Redesigning an antibody against an MBF1-like protein

The target is a bacterial MBF1-like protein, a putative transcription factor: MTYLGRRIRELREAKGFLLRQVAAYIEADTALVSKLERGERKAQKNQLKKIAAFLEVDEKELELLWLADKIIDDIDQEPQGLNALNFVQGELAK

The starting design is an antibody Fv: VH: EVQLVESGGGLVQPGGSLRLSCAASGFTVSDFSMHWVRQAPGKGLEWVGALWKRGNTRYNSNLKSRFTISRDTSKNTVYLQMNSLRAEDTAVYYCARVSTRYSSFTLDYWGQGTLVTVSS VL: DIQMTQSPSSLSASVGDRVTITCRASESIIFYVSWYQQKPGKAPKLLIYNAYNLQSGVPSRFSGSGSGTDFTLTISSLQPEDFATYYCKQNYWVPLTFGQGTKVEIK

Predicted complex (target, then binder):
Amino acid sequence: MTYLGRRIRELREAKGFLLRQVAAYIEADTALVSKLERGERKAQKNQLKKIAAFLEVDEKELELLWLADKIIDDIDQEPQGLNALNFVQGELAK
Amino acid sequence: EVQLVESGGGLVQPGGSLRLSCAASGFTVSDFSMHWVRQAPGKGLEWVGALWKRGNTRYNSNLKSRFTISRDTSKNTVYLQMNSLRAEDTAVYYCARVSTRYSSFTLDYWGQGTLVTVSS
Amino acid sequence: DIQMTQSPSSLSASVGDRVTITCRASESIIFYVSWYQQKPGKAPKLLIYNAYNLQSGVPSRFSGSGSGTDFTLTISSLQPEDFATYYCKQNYWVPLTFGQGTKVEIK
């Protein structure tokens, strides 16, 4: 389960949309959307724009979670992961 | 300038019905999700329900059989139809907007509210 | 439903004081919390969204923090116009739920 996939599902269900409605809007099959929601498929950045438009949310909300998932994948189970994040945060703040 | 003005509040007997209006200006109601939130006198805030941009609705589960949210885009107005009213429904009713520029479900602009009093 | 438990229910403070209000969610809401200010007879006003983002036009003395289940609103130096009731609200799932409120009064 990814943060992005979970949020997409939650927004869809909270607003009463069906998988097939999302799939039709983004021109994909329902299996793809289901896999995106379960975190079994990585979303492409282009898909985020279309999904956000359908779910009526700011693309930046989904992009934040999409980036967080990628960072977690890179540093999960790394002993230096939190130290690396702290270093990067300091560099980007300059 | 974004503005929301609620109207239609008043005194009603238990079991009665009332329709509240929320007139919007400075934006088109069908471009946003529109929400109702209520506040009983001296109490906190309670979400009543929402009308999503695409037309679907969701309600607080303890209210959904009695309350209905709708809109009239030609009048740029959202409505709250309240049926089978009880004393517990006495509150100020606010309409509020969610913009796509914030995270989902963030209520960025609120109306002034309209008071509904249900008394026997 | 996700319950939001806010504390304290009231506090008294002087102008210039640092004020801290906390909010706990009954389950993880990641960072999907907003904070509102309400003055008597007025509608709530959005202060903070996504736990830590300041709404346009809100003074920088307001800040938010937290993640998961525990969230905090801080007023770094209380001003006379800050005496109001403050609410947290989760933005994660319907039904949307508010904390019970924190009344900030002048000492």
């Amino acid at each position: 389960m990814t943060y992005l996939g979970r949020r997409i599902r939650e927004l869809r269900e909270a607003k009463g949309f069906l998988l097939r409605q999302v799939a039709a809007y983004i021109e994909a099959d329902t299996a793809l959307v289901s896999k995106l929601e379960r975190g079994e498929r990585k979303a492409q950045k282009n898909q985020l724009k279309k999904i956000a438009a359908f779910l009526e949310v700011d693309e930046k909300e989904l992009e934040l979670l999409w980036l967080a998932d990628k960072i977690i994948d890179d540093i999960d189970q790394e002993p230096q992961g939190l130290n690396a994040l702290n270093f990067v945060q300091g560099e980007l703040a300059k | 300038e974004v503005q929301l003005v609620e109207s239609g509040g008043g005194l009603v007997q238990p079991g009665g019905s009332l329709r509240l209006s929320c007139a919007a200006s400075g934006f088109t109601v069908s471009d946003f999700s529109m929400h109702w939130v209520r506040q009983a006198p001296g109490k906190g805030l309670e979400w009543v329900g929402a009308l999503w941009k695409r037309g679907n609705t969701r309600y607080n589960s303890n209210l959904k059989s009695r309350f209905t949210i709708s809109r009239d885009t030609s009048k740029n107005t959202v409505y709250l139809q309240m049926n089978s009213l009880r004393a517990e429904d006495t509150a100020v009713y606010y309409c509020a907007r969610v913009s796509t520029r914030y995270s989902s479900f963030t209520l960025d602009y609120w109306g002034q509210g309209t008071l509904v009093t249900v008394s026997s | 439903d996700i319950q939001m438990t806010q504390s304290p229910s009231s506090l008294s403070a002087s102008v210039g004081d640092r004020v801290t209000i906390t909010c706990r969610a009954s389950e993880s809401i990641i960072f999907y919390v907003s904070w509102y200010q309400q003055k008597p007879g007025k509608a709530p006003k959005l202060l903070i969204y996504n736990a830590y983002n300041l709404q346009s036009g809100v003074p920088s003395r307001f800040s938010g923090s937290g993640s998961g289940t525990d969230f905090t609103l801080t007023i770094s130096s209380l001003q006379p116009e800050d005496f109001a009731t403050y609410y947290c609200k989760q933005n994660y799932w319907v039904p949307l739920t508010f904390g019970q409120g924190t009344k900030v009064e002048i000492k």

Antibody residues carry H: (heavy) or L: (light) and are numbered sequentially along each chain; target residues have no prefix. All structures and binding effects here come from evaluating computer-generated interfaces, and none is measured.

The antibody sits across several helices and adjoining loops. CDR-H2 reaches E13 through F17, plus F54 and E56, while CDR-H3 meets L11, K15, E56, D58 and E61. The light chain covers the helix from Y3 to A14, along with E61, L64 and L65. This design is the first reference, the running best against which each round is compared.

1. L:N91→T/L:Y92→E changes two residues whose backbones hydrogen-bond to R7; the tyrosine also bonds to R6 and E10. The binder ends up binding worse in the prediction, so the reference stays. Both backbone bonds survive, and L:E92 forms a salt bridge with R6 but lies near E10. Repulsion between the two acids may outweigh the new bridge.

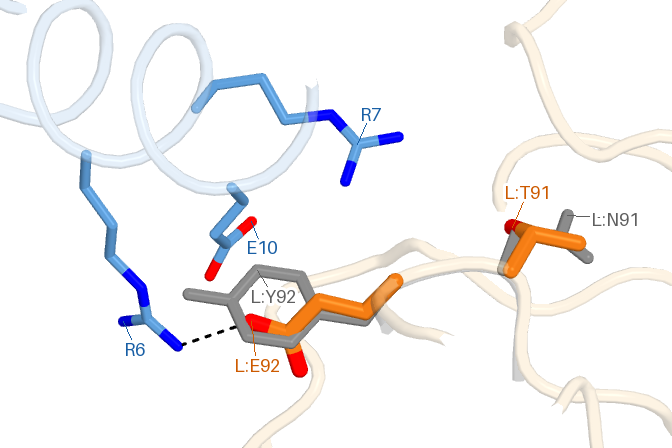
L:N91→T/L:Y92→E, with old side chains gray, new ones orange, and target residues R6, R7 and E10 blue. Each close-up shows one of several predicted models, with close polar atoms joined by dashes; the text follows the consensus of the predictions, so the two can differ.

2. H:R58→H/L:I30→D/L:V94→L replaces an arginine bonded to the E13 and A14 backbones, an isoleucine against Y3 and a valine against A14. Our model suggests that this greatly hinders recognition. No reliable pose emerges, so contacts cannot explain the result, though histidine may lack arginine's reach.

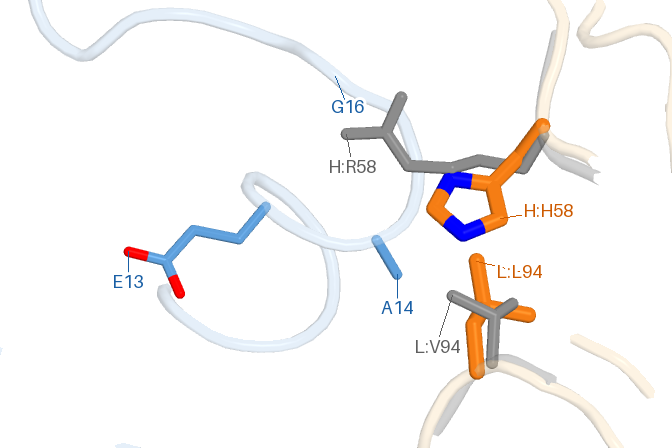
H:R58→H/L:V94→L laid onto the reference pose, near E13, A14 and G16.

3. In H:R54→K/H:S104→A, the outgoing arginine lies against F17 and F54 and pairs with E56, while the serine's backbone bonds to E61. Predicted affinity is compromised. Lysine keeps the salt bridge but no longer packs against E56, alanine only grazes the target, and L:Y92 loses its bond to R6. Either substitution could be responsible.

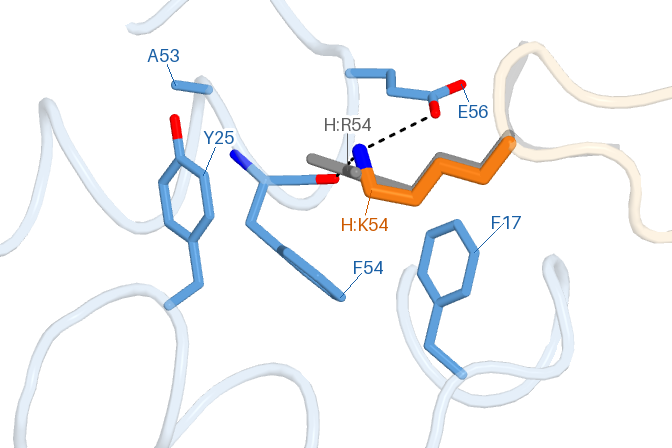
H:R54→K beside F17, F54 and E56.

4. H:R58→W/H:S103→R/L:Y92→H alters the arginine holding the E13 and A14 backbones, a serine just brushing E61, and the tyrosine between R6 and E10. The binder is expected to end up binding far worse. It cannot be placed with confidence; disturbing two hydrogen-bonding sites together is one possible cause.

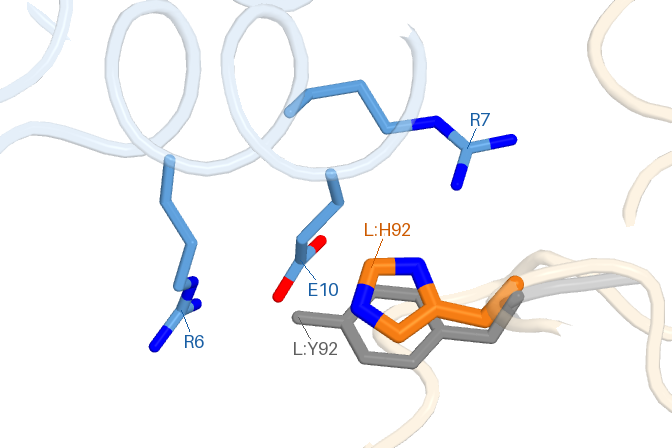
L:Y92→H laid onto the reference pose, near R6, R7 and E10.

5. H:R54→L/L:Y92→N exchanges the arginine paired with E56 and the tyrosine bonded to R6 and E10. Our model suggests that the pair severely hinders recognition. The pose is uncertain, but leucine cannot form a salt bridge, which may contribute.

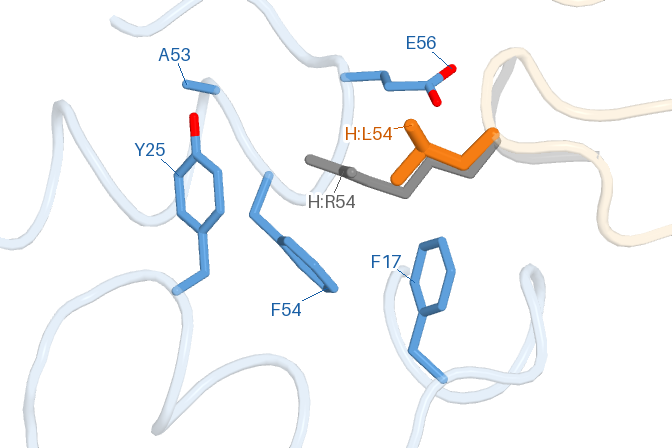
H:R54→L beside F17, F54 and E56.

6. H:R54→K/H:F105→Y/L:Y32→N changes the partner of E56, a phenylalanine resting on L11 and K15, and a tyrosine that packs against and bonds to R7 and E61. Computed affinity is heavily compromised. There is no dependable structure to read, although removing the ring at L:32 plausibly costs packing.

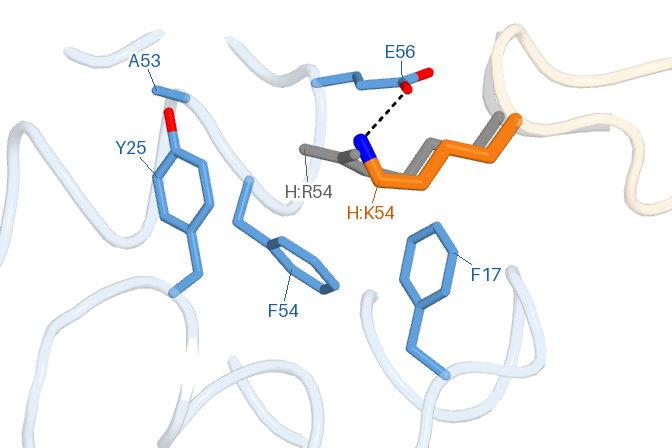
H:R54→K with F17, F54 and E56.

7. H:K53→M/L:Y92→R replaces a lysine lying against E56 and the tyrosine bonded to R6 and E10. The modelled binder ends up binding better and becomes the reference. Methionine preserves the packing and backbone bond to E56, neither of which requires a charge. L:R92 forms a salt bridge with E10, perhaps offsetting its closeness to the positive R6. Neither substitution can be credited alone.

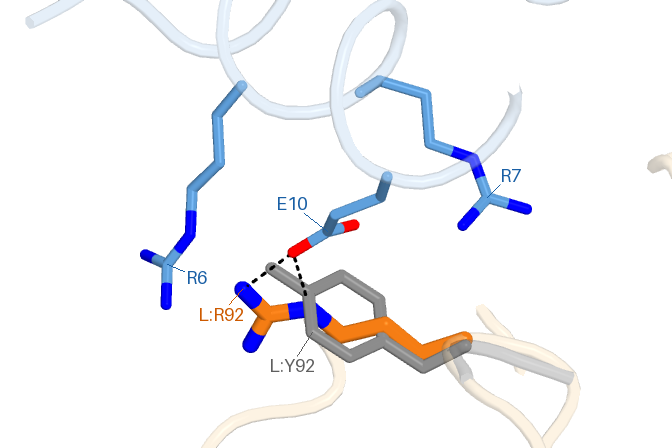
L:Y92→R among R6, R7 and E10.

8. L:R92→Y/L:W93→R swaps the arginine now paired with E10 and a tryptophan spread over E10, E13 and A14. Our model suggests that this enhances recognition, and both substitutions carry forward. L:Y92 bonds to R6 again, L:R93 takes over the E10 salt bridge, and L:S28 gains a bond to R6. Moving the charge one position along probably keeps the attraction while easing repulsion from R6.

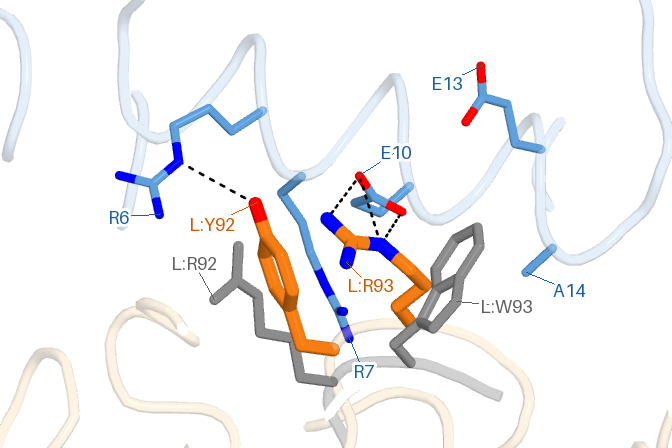
L:R92→Y/L:W93→R with R6, R7, E10, E13 and A14.

9. L:S28→V/L:V94→F changes that serine bonded to R6 and the valine on A14. Predicted affinity is severely compromised. L:V28 makes no lasting contact, and L:I30 and L:Y92 also lose interactions with R6, while L:F94 still meets A14. The loosened hold on R6 is a likely factor, though the larger ring may also shift the fit.

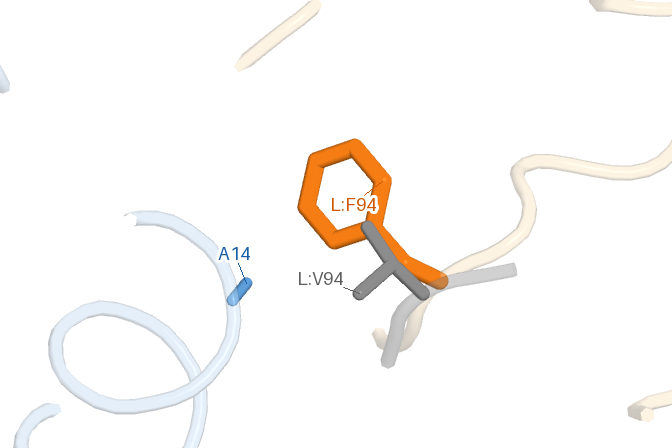
L:V94→F beside A14.

10. H:R54→K/L:Y32→F/L:N91→E alters the arginine at F17, F54 and E56, the tyrosine bonded to E61, and the asparagine whose backbone bonds to R7. The binder is predicted to end up binding better, making this the reference. H:K54 retains the packing and salt bridge, L:F32 still lies against R7, E61 and L65, and L:E91 keeps the backbone bond. Several hydrogen bonds disappear, so the contacts do not explain the gain; a negative charge near R7 might help.

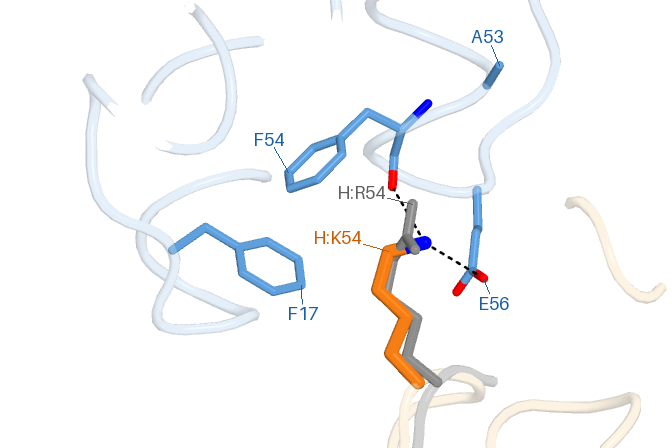
H:R54→K among F17, A53, F54 and E56.

11. H:M53→K/H:N56→I replaces the methionine against E56 and an asparagine bonded to the K15 backbone. Our model suggests that this hinders recognition, so the round 10 reference stands. Lysine still touches E56, while isoleucine trades the hydrogen bond for packing against K15 and F17. That trade may be unfavorable, and H:K54 also loses contact with F54.

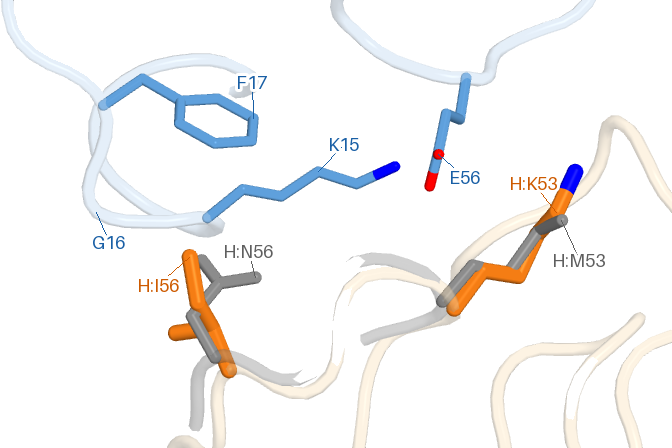
H:M53→K/H:N56→I near K15, G16, F17 and E56.

12. H:M53→H/L:N50→R/L:Y92→E changes the methionine on E56, an asparagine at the fringe of E61, and the tyrosine against R6 and E10. Expected affinity is greatly compromised. Histidine adds a bond to E56, and L:R50 remains peripheral. As in round 1, L:E92 pairs with R6 but sits near E10, again suggesting repulsion.

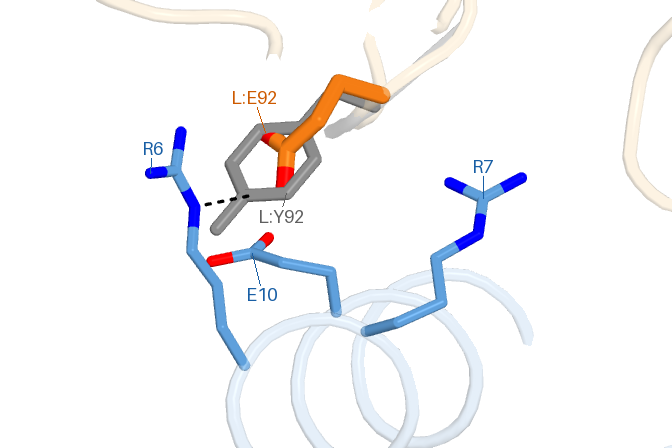
L:Y92→E among R6, R7 and E10.

13. H:S104→Q/L:S28→R enlarges two serines, bonded to K15 and R6 respectively. The binder ends up binding far worse in the model. Glutamine keeps the K15 bond and adds one to the E56 backbone, but L:R28 loses the bonds to R6 and puts a positive charge beside it. That repulsion seems the likelier cause.

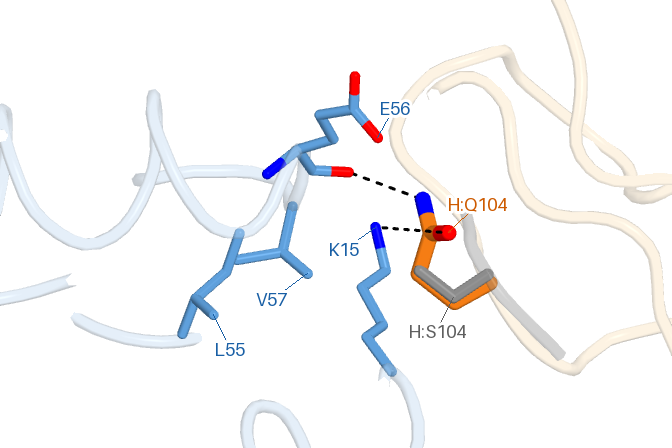
H:S104→Q near K15, L55, E56 and V57.

14. H:N56→L/H:S104→K/L:R93→Y replaces two hydrogen-bond partners of K15 and the arginine paired with E10. Our model suggests that this strongly hinders recognition. With no trustworthy pose, only chemistry offers clues: tyrosine cannot keep the salt bridge, and lysine could repel K15.

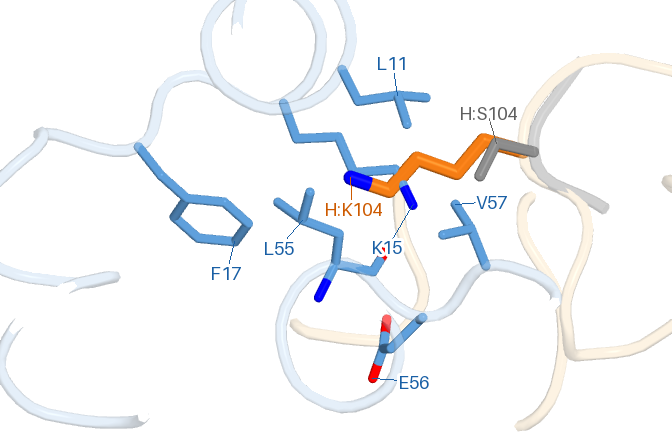
H:S104→K laid onto the reference pose, near L11, K15 and E56.

15. H:Y102→W/L:F32→M changes a ring resting on V57 and D58 and another spanning R7, E61 and L65. Modelled affinity is sharply compromised. Tryptophan keeps the tyrosine's contacts and adds E56, whereas methionine reaches only R7. A flexible chain probably covers this patch less well than a flat ring, though tryptophan's bulk may also matter.

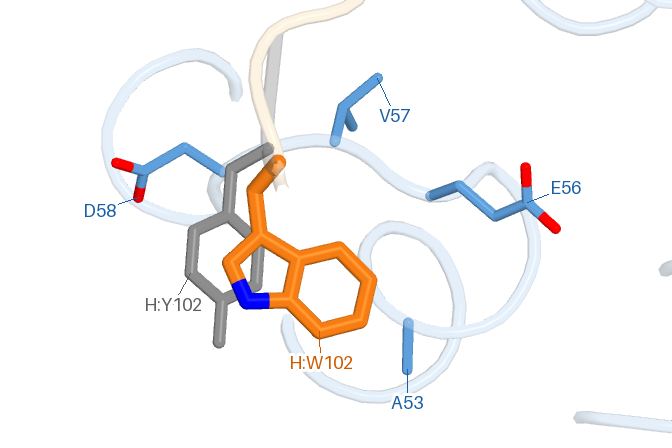
H:Y102→W beside E56, V57 and D58.

16. In H:W52→Q/H:N56→Y, the outgoing tryptophan covers A14 and K15 and bonds to the A14 backbone, while the asparagine bonds to the K15 backbone. The binder is predicted to end up binding far worse. Glutamine engages only K15, tyrosine rests on F17, and H:Y102 lets go of V57 and D58. The changes in CDR-H2 appear to unsettle CDR-H3.

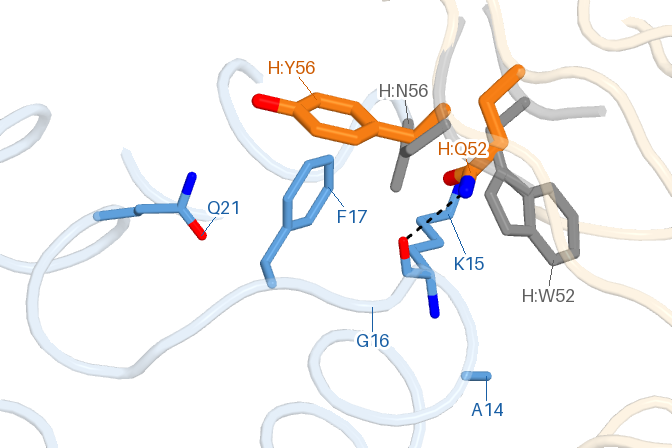
H:W52→Q/H:N56→Y near A14, K15, G16 and F17.

17. H:W52→Y/L:E91→N/L:R93→Y alters the tryptophan over A14 and K15, the glutamate whose backbone bonds to R7, and the arginine paired with E10. Our model suggests that this greatly hinders recognition. L:N91 keeps the backbone bond, but H:Y52 touches only K15, and L:Y93 covers E10, E13 and A14 without a salt bridge. These losses, along with the bond from H:Y102 to D58, probably outweigh the added contacts.

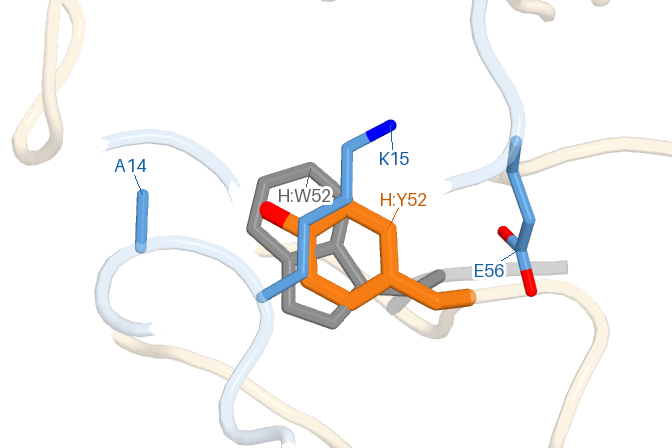
H:W52→Y near A14, K15 and E56.

The best design is the reference from round 10: VH: EVQLVESGGGLVQPGGSLRLSCAASGFTVSDFSMHWVRQAPGKGLEWVGALWMKGNTRYNSNLKSRFTISRDTSKNTVYLQMNSLRAEDTAVYYCARVSTRYSSFTLDYWGQGTLVTVSS VL: DIQMTQSPSSLSASVGDRVTITCRASESIIFFVSWYQQKPGKAPKLLIYNAYNLQSGVPSRFSGSGSGTDFTLTISSLQPEDFATYYCKQEYRVPLTFGQGTKVEIK

It carries H:K53→M/H:R54→K/L:Y32→F/L:N91→E/L:W93→R. Its interface is modelled with confidence, and it is predicted to bind far better than the starting design.

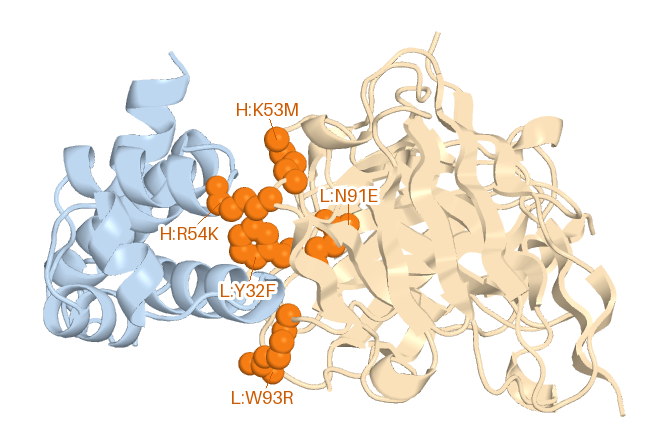
The final complex, with the target pale blue, the binder pale orange, and side chains that differ from the start as orange spheres.

Because substitutions are always tested in groups, the preferences of single positions are inferences. The predictions favor positive side chains facing two target acids: arginine at L:93 for E10, and lysine or arginine at H:54 for E56, where the long chain also lies against F17 and F54. They favor aromatic packing from H:W52 over A14 and K15, H:Y102 over V57 and D58, H:F105 over L11, and L:F32 across R7, E61 and L65. Neutral hydrogen-bond partners suit R6 (L:S28 and L:Y92) and K15 (H:N56 and H:S104), while H:R58 holds the E13 and A14 backbones. Methionine at H:53 and glutamate at L:91 accompany predicted gains without adding contacts of their own.

The predictions disfavor designs that put an acid at L:92 beside E10, a positive charge at L:28 beside R6, a smaller residue at H:52 or a non-aromatic one at L:32. They also argue against trading the salt bridges or the H:N56 hydrogen bond for extra packing.